Nanobody variants against a peptidase inhibitor family I36 protein

Target, a peptidase inhibitor family I36 protein: MKLRMWPLCAVSALAMLFPVTAAQAAPAAAAPACPGGSVCFYSGSDYSGKSWEWTANSGYRDLPPALHDHVGSFVANTDACFIAYQPTEKRAVHNGDWRRDYRGDFGGRMDGVGPGHC

Starting nanobody, numbered sequentially rather than by an antibody scheme: EVQLLESGGGEVQPGGSLRLSCAASGFTFSASFLSWYRQAPGKQREWVSTILNTGLTFYAESVKGRFTISRDNAKNTLYLQMSSLRAEDTAVYYCATLLSRRVQMFNPSYYDYWGQGTLVTVKP

Backbone model:
Amino acid sequence: MKLRMWPLCAVSALAMLFPVTAAQAAPAAAAPACPGGSVCFYSGSDYSGKSWEWTANSGYRDLPPALHDHVGSFVANTDACFIAYQPTEKRAVHNGDWRRDYRGDFGGRMDGVGPGHC
Amino acid sequence: EVQLLESGGGEVQPGGSLRLSCAASGFTFSASFLSWYRQAPGKQREWVSTILNTGLTFYAESVKGRFTISRDNAKNTLYLQMSSLRAEDTAVYYCATLLSRRVQMFNPSYYDYWGQGTLVTVKP
Repeated sequence: MKLRMWPLCAVSALAMLFPVTAAQAAPAAAAPACPGGSVCFYSGSDYSGKSWEWTANSGYRDLPPALHDHVGSFVANTDACFIAYQPTEKRAVHNGDWRRDYRGDFGGRMDGVGPGHC
Repeated sequence: EVQLLESGGGEVQPGGSLRLSCAASGFTFSASFLSWYRQAPGKQREWVSTILNTGLTFYAESVKGRFTISRDNAKNTLYLQMSSLRAEDTAVYYCATLLSRRVQMFNPSYYDYWGQGTLVTVKP
């Protein structure tokens, strides 16, 4: 009496839970100096490309043409409000915040910046 | 022909209130970005407030909490309700519309059309 064994590949799924190491972003050590009270914007990732400094004391400003929908990275040394105009969205940004690759996030849509507390 | 006509300016005591109106014609009002600017004697035009076609509002820090911008698309009219007025609010107030370059709303040189202005005087 030979029953046809079903190939139960009972591979015991040892669920190898590899720890997903959250990559701690390296500090912005390669960024050019960004003064306190300012946000420094860059059109490229990793603080590359065209740059522009916004100072919180200047109030609301439109981004210069090279940066509309094209903020690739930033360093914030003050609280700020990042603004997309159409469709409209605001994003609060805090002193000490930074992004090395921002184009695929809000940086791809932002048009203006103002003081914190959007 | 595009027209913007401000009204409602005048003299007021400190702490007083005024409501400015801007009657608009000659463009698609409901699709526009609308702003109030002001200019004190000897100073550059200063942004006060903006309301988008979606109804979202922005205010200069110097007026936040005291001024309210609104729009009535049925009447093609922009409003600025001013309260708790101060001597530093003394200026000619202008309404302006941004039709074509909606990425430059905080720079007065990019606005397409301007009203003639209405004077607000807050007594010292």

All structures and binding outcomes below were computed, with no affinity measurements behind them.

Candidate 1. L52F replaced a leucine in the binder's CDR2 that rested against target Thr88. The mutation was predicted to stabilize the complex, and this candidate became the parent. Phe52 kept that contact and also reached target Tyr85, suggesting that the larger ring covered this surface more fully.

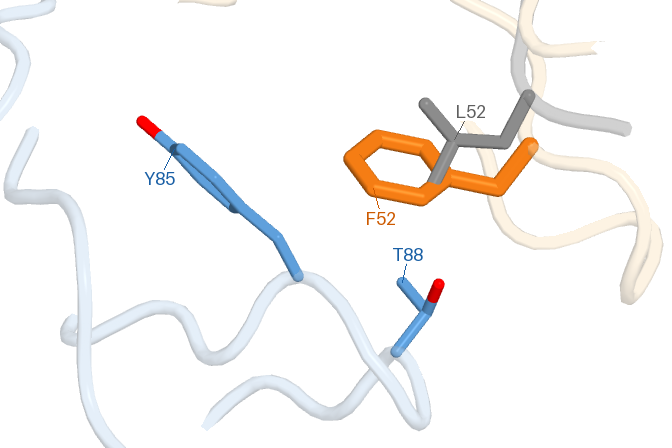
L52F beside target Tyr85 and Thr88, with the old side chain gray, the new one orange and target residues blue. Here and below, any dashes link polar atoms that lie close in one sampled model; some don't hold up in repeat predictions, and the text doesn't count them.

Candidate 2. R102Y/N107R changed two CDR3 residues: Arg102 grazed target Tyr85, and Asn107 grazed target Asp62. The pair underperformed in silico and was dropped. Tyr102 found no stable contact, Arg107 lay near target Arg61, and binder Phe33 lost its packing against target Gln86. Repulsion between the arginines may have contributed.

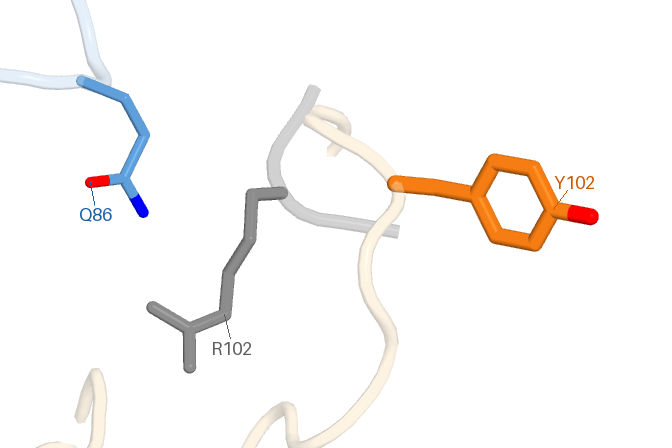
R102Y with target Gln86.

Candidate 3. M105H altered a CDR3 methionine that lay against target Tyr85 and hydrogen-bonded through its backbone to target Asp62. It came out far behind in the prediction and was discarded. The complex could not be modelled reliably, so the new contacts were unknown. A polar ring may have been a poor substitute for a flexible, nonpolar chain.

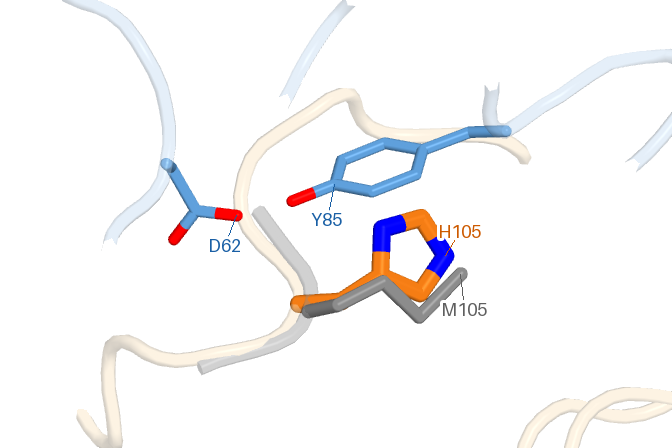
M105H with target Asp62 and Tyr85.

Candidate 4. F58L/V103R changed Phe58 in CDR2, which contacted target Tyr60, Ile83 and Lys90, and Val103 in CDR3, which met target His68 through packing and a backbone hydrogen bond. The candidate outperformed the parent in silico by a wide margin, and both mutations were carried forward. Leu58 kept the same partners, while Arg103 lay against target His68 without the hydrogen bond and formed a salt bridge with target Asp69. Binder Thr57 gained a backbone hydrogen bond to target Lys90, although binder Gln104 and Phe106 lost some packing. The new charge pair was a plausible source of the gain, but neither mutation was tested alone.

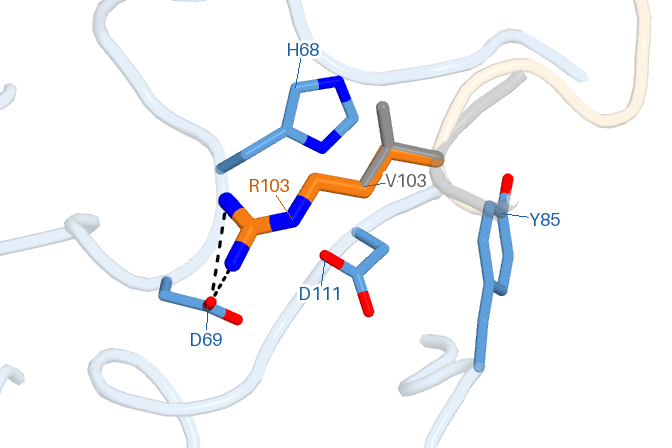
V103R with target His68, Asp69, Tyr85 and Asp111.

Candidate 5. Y59R/M105I replaced Tyr59 in CDR2, which brushed target Tyr60, and Met105, the CDR3 partner of target Asp62 and Tyr85. The pair came out ahead in the prediction and became the parent. Ile105 preserved both interactions, and binder Gln104 regained its packing against target Asp62. Arg59 sat near target Lys90, a pairing of like charges that offered no obvious benefit. The stiffer, branched isoleucine may have steadied the loop, although the two effects could not be separated.

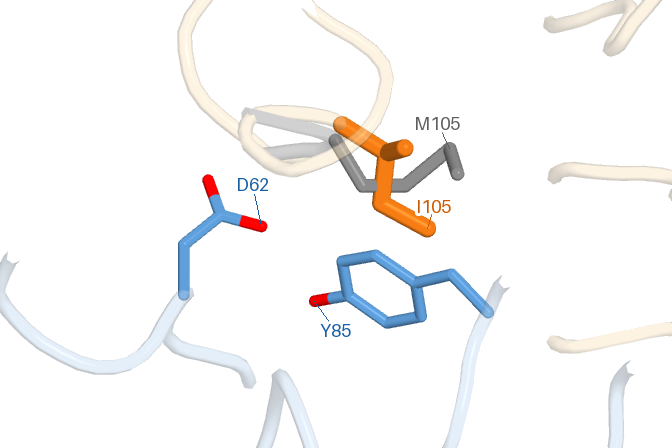
M105I with target Asp62 and Tyr85.

Candidate 6. R103S removed the CDR3 arginine that, in this parent, had packing and a backbone hydrogen bond with target His68 and a salt bridge with target Asp69. It was predicted to destabilize the complex, so arginine stayed. Ser103 kept both interactions with the histidine but lost the salt bridge, which pointed to a benefit from a long, positive side chain here.

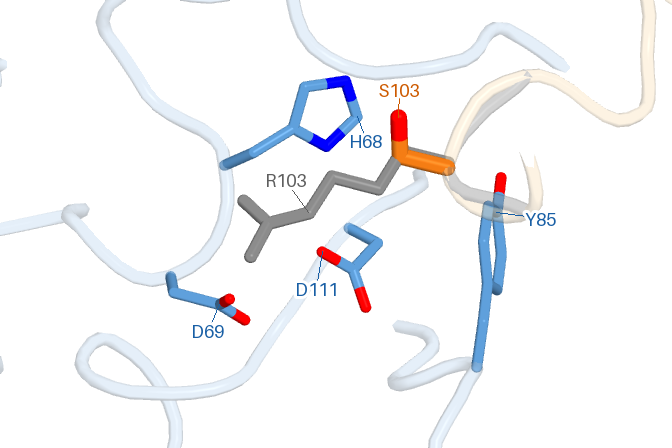
R103S with target His68, Asp69, Tyr85 and Asp111.

Candidate 7. F33W/Q104R enlarged Phe33 in CDR1, which rested on target Tyr85 and Gln86, and Gln104 in CDR3, which contacted target Asp62 and hydrogen-bonded to target His68. The candidate came out behind in the prediction and was set aside. Trp33 kept its partners, whereas Arg104 lay against target Asp62 and Pro65 without the hydrogen bond. Binder Leu58 and Lys64 also lost contact with target Tyr60 and His117, respectively. The missing hydrogen bond at binder position 104 was one possible cause, and the bulk of tryptophan another.

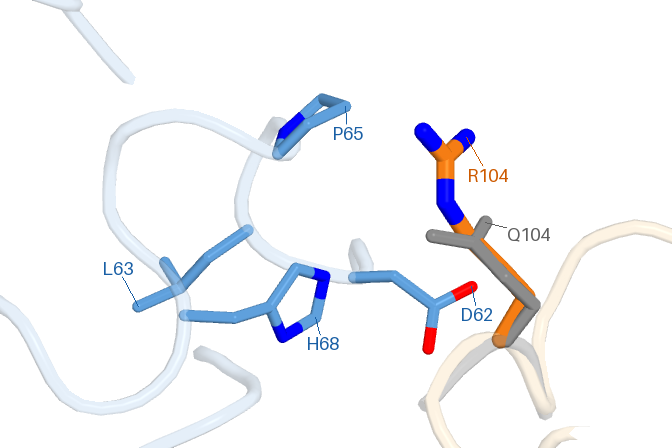
Q104R with target Asp62, Leu63, Pro65 and His68.

Candidate 8. I105F placed an aromatic ring where the CDR3 isoleucine met target Tyr85 and Asp62. It was predicted to destabilize the complex strongly and was rejected. Phe105 retained the packing and backbone hydrogen bond, but binder Phe33 lost contact with target Tyr85. Together with the histidine result, this suggested that rings fitted poorly here, perhaps by crowding their neighbors.

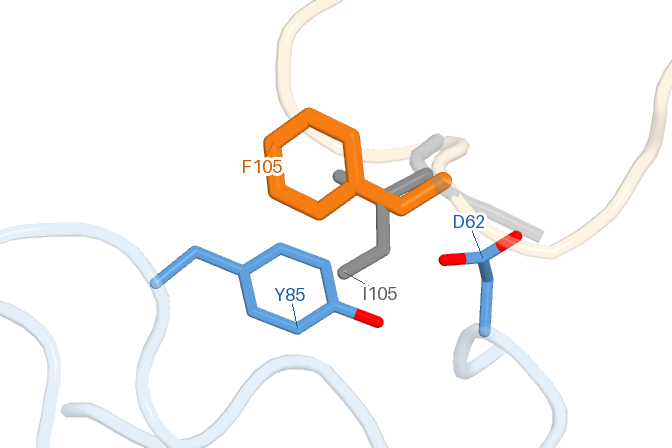
I105F with target Asp62 and Tyr85.

Candidate 9. F106L shortened a CDR3 residue that spanned target Tyr60, Arg61 and Asp62 and made a backbone hydrogen bond to the aspartate. It underperformed in silico, leaving the parent unchanged. Leu106 kept the bond but no longer reached target Arg61, and CDR2 lost some packing on target Glu89 and Lys90. Binder Gln104 gained a hydrogen bond to the backbone of target Leu63, which apparently did not make up for the ring's broad, flat surface.

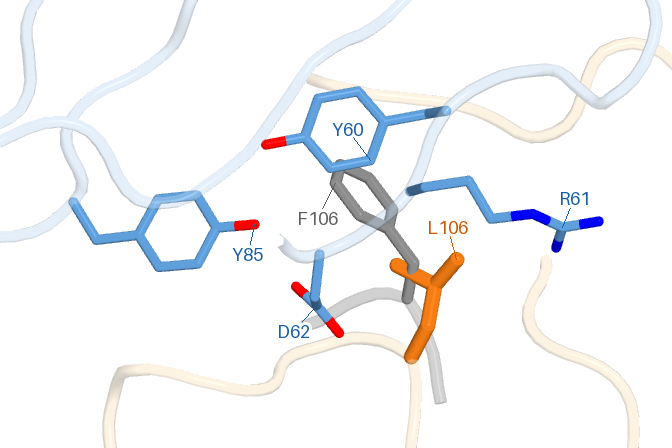
F106L with target Tyr60, Arg61, Asp62 and Tyr85.

Candidate 10. T57W/F106M changed Thr57 in CDR2, marginally in contact with target Lys90, and the CDR3 phenylalanine covering target Tyr60, Arg61 and Asp62. The pair fell far behind in the prediction and was dropped. Met106 kept the ring's partners, Trp57 made no lasting contact, and binder Leu56 and Leu58 parted from target Glu89 and Lys90, respectively. The same CDR2 losses had accompanied F106L, so they could not simply be blamed on tryptophan.

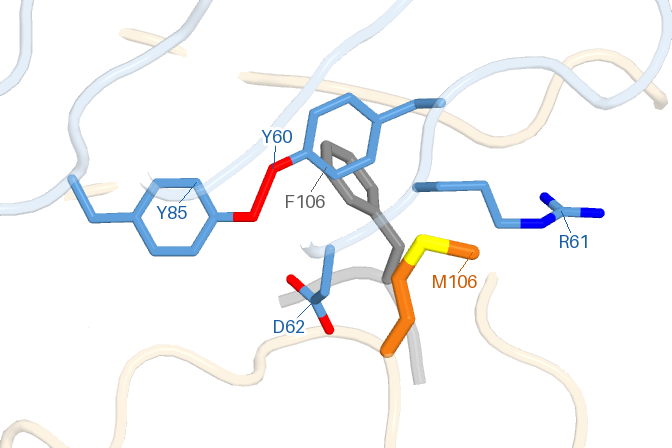
F106M with target Tyr60, Arg61, Asp62 and Tyr85.

Candidate 11. I105N/F106M altered adjacent CDR3 residues that together covered target Tyr85 and the loop from Tyr60 to Asp62. It underperformed heavily in silico and was not kept. Asn105 hydrogen-bonded to target Tyr60 and Asp62 but left Tyr85, while Met106 held the existing contacts. Binder Phe52 and Leu56 also lost packing. The added polar bonds seemed a poor exchange for nonpolar contact, though methionine may have shared the cost.

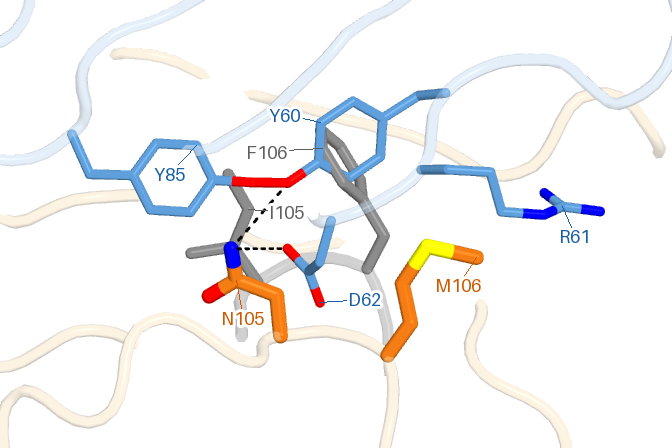
I105N/F106M with target Tyr60, Arg61, Asp62 and Tyr85.

Candidate 12. R102Y, now on its own, replaced the CDR3 arginine that skimmed target Tyr85 and Gln86. It was predicted to destabilize the complex, and arginine was retained. Tyr102 settled against target Gln86, so the contacts did not explain the decline. The result did suggest that N107R need not have been solely responsible in candidate 2.

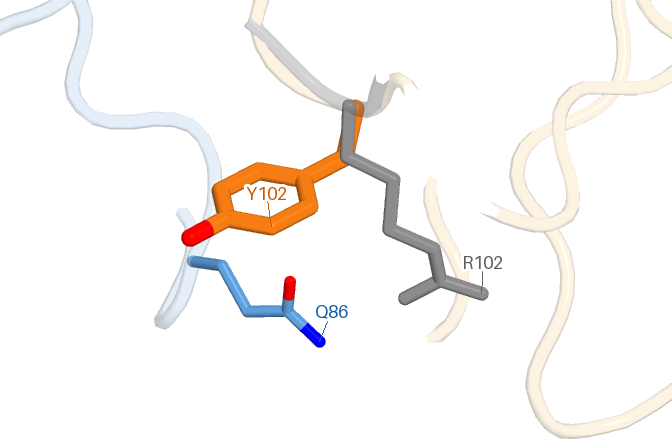
R102Y with target Gln86.

Candidate 13. R103Y/F106Y put tyrosines at two CDR3 positions, one engaging target His68 and Asp69 and the other target Tyr60, Arg61 and Asp62. It came out far behind in the prediction and was discarded. Tyr103 lay against target Pro65, His68 and Asp111, without the salt bridge or backbone hydrogen bond, while Tyr106 kept the earlier contacts. Elsewhere, hydrogen bonds were gained and packing was lost. Removing the charge pair probably contributed, as with R103S, but the effect of the hydroxyl on Tyr106 remained unresolved.

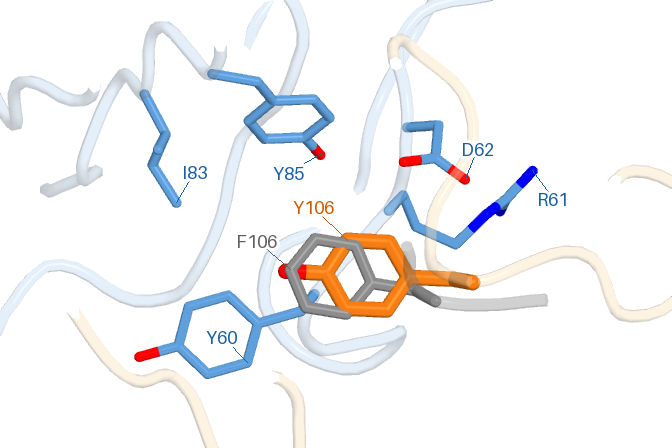
F106Y with target Tyr60, Arg61, Asp62, Ile83 and Tyr85.

Candidate 14. Q104G/I105G removed the CDR3 side chains that contacted target Asp62, His68 and Tyr85. The pair was predicted to destabilize the complex greatly and was rejected. Gly104 made only glancing contact, and Gly105 kept just its backbone hydrogen bond to target Asp62. Binder Phe106 and Asn107 gained contacts, while CDR2 lost some. Missing side-chain interactions and a more flexible loop were both plausible causes.

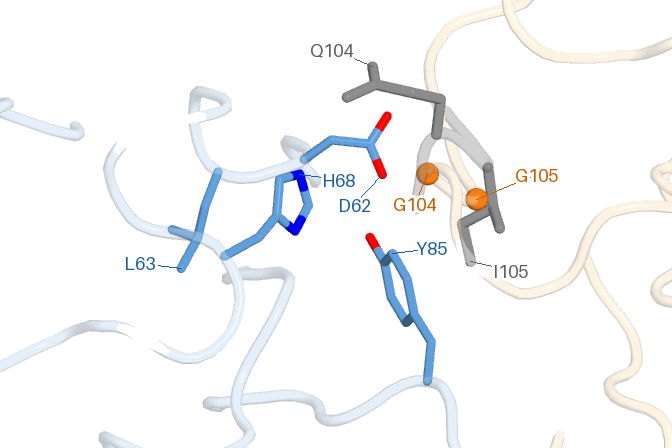
Q104G/I105G with target Asp62, Leu63, His68 and Tyr85.

Candidate 15. L56V shortened the CDR2 leucine lying across target Thr88, Glu89 and Lys90. It came out about level in the prediction, and the parent was retained. Val56 no longer reached target Glu89, and binder Leu58 lost contact with target Lys90, implying that these particular contacts mattered little.

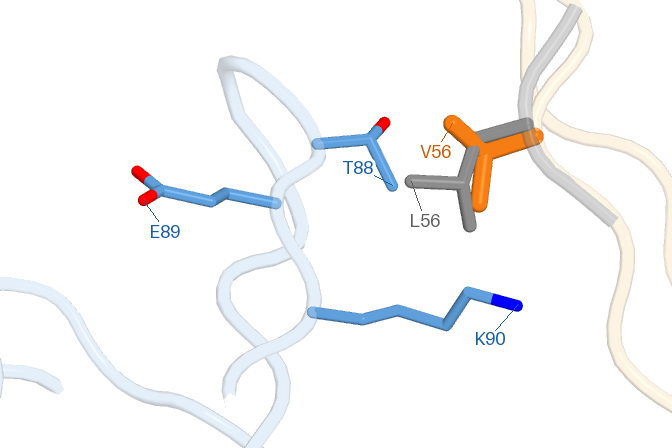
L56V with target Thr88, Glu89 and Lys90.

Candidate 16. F52L/I105L put leucine in place of CDR2 Phe52, which contacted target Tyr85 and Thr88, and CDR3 Ile105, which met target Asp62 and Tyr85. It underperformed by a wide margin in silico and was dropped. Leu52 lost target Thr88 and nearby CDR2 packing thinned, whereas Leu105 kept both partners. Reversing the first mutation probably explained part of the decline, and altered branching at binder position 105 may have added to it.

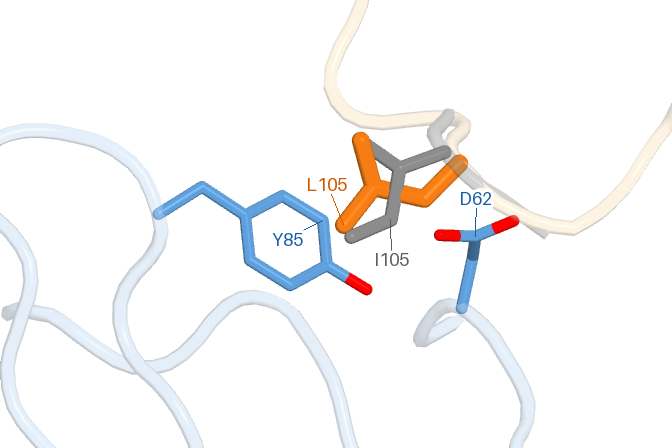
I105L with target Asp62 and Tyr85.

Candidate 17. L56F/R103K changed the CDR2 leucine on target Thr88, Glu89 and Lys90 and the CDR3 arginine on target His68 and Asp69. It came out behind in the prediction and was not adopted. Lys103 preserved the arginine's interactions and added a salt bridge to target Asp111, while Phe56 missed target Glu89 and binder Leu58 left target Lys90. L56V had tolerated those losses, so the contacts gave no clear explanation.

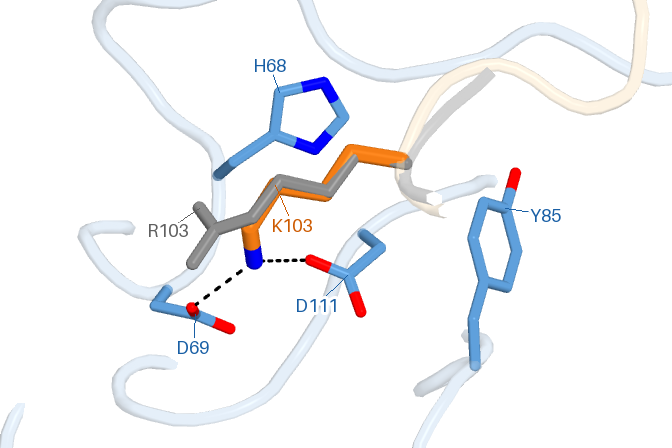
R103K with target His68, Asp69, Tyr85 and Asp111.

The best design overall was candidate 5, carrying L52F/F58L/Y59R/V103R/M105I. It far outperformed the starting nanobody in silico, and its interface was modelled with confidence.

Final sequence: EVQLLESGGGEVQPGGSLRLSCAASGFTFSASFLSWYRQAPGKQREWVSTIFNTGLTLRAESVKGRFTISRDNAKNTLYLQMSSLRAEDTAVYYCATLLSRRRQIFNPSYYDYWGQGTLVTVKP

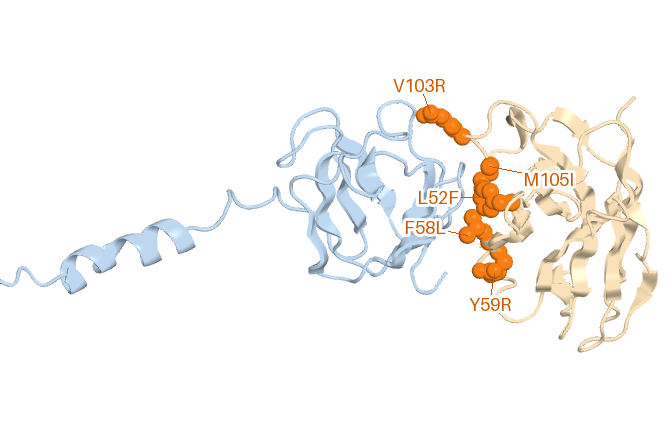
The final complex, with the target pale blue, the binder pale orange and side chains that differ from the start as orange spheres.

The predictions favored an interface built around binder positions 103 to 106 in CDR3. Arginine suited position 103, lying against target His68 and pairing with Asp69, and lysine was not shown to be equivalent. Gln104 supplied a hydrogen bond to target His68, though it was never varied alone. Position 105 favored a nonpolar, nonaromatic side chain against target Tyr85, with isoleucine in the best design. Position 106 favored phenylalanine across target Tyr60, Arg61 and Asp62, and both of these last positions made backbone hydrogen bonds to that aspartate.

Around this core, the predictions favored phenylalanine at binder position 52, bridging target Tyr85 and Thr88, and accepted leucine or valine at 56 and leucine at 58. Binder Phe33 and Trp47 added aromatic packing on target Tyr85 and Tyr60, respectively. Single mutations argued against rings at binder position 105, serine at 103, leucine at 106 and tyrosine at 102. Paired mutations cautioned, less directly, against glycines at 104 and 105, asparagine at 105, and a positive charge at 107 near target Arg61.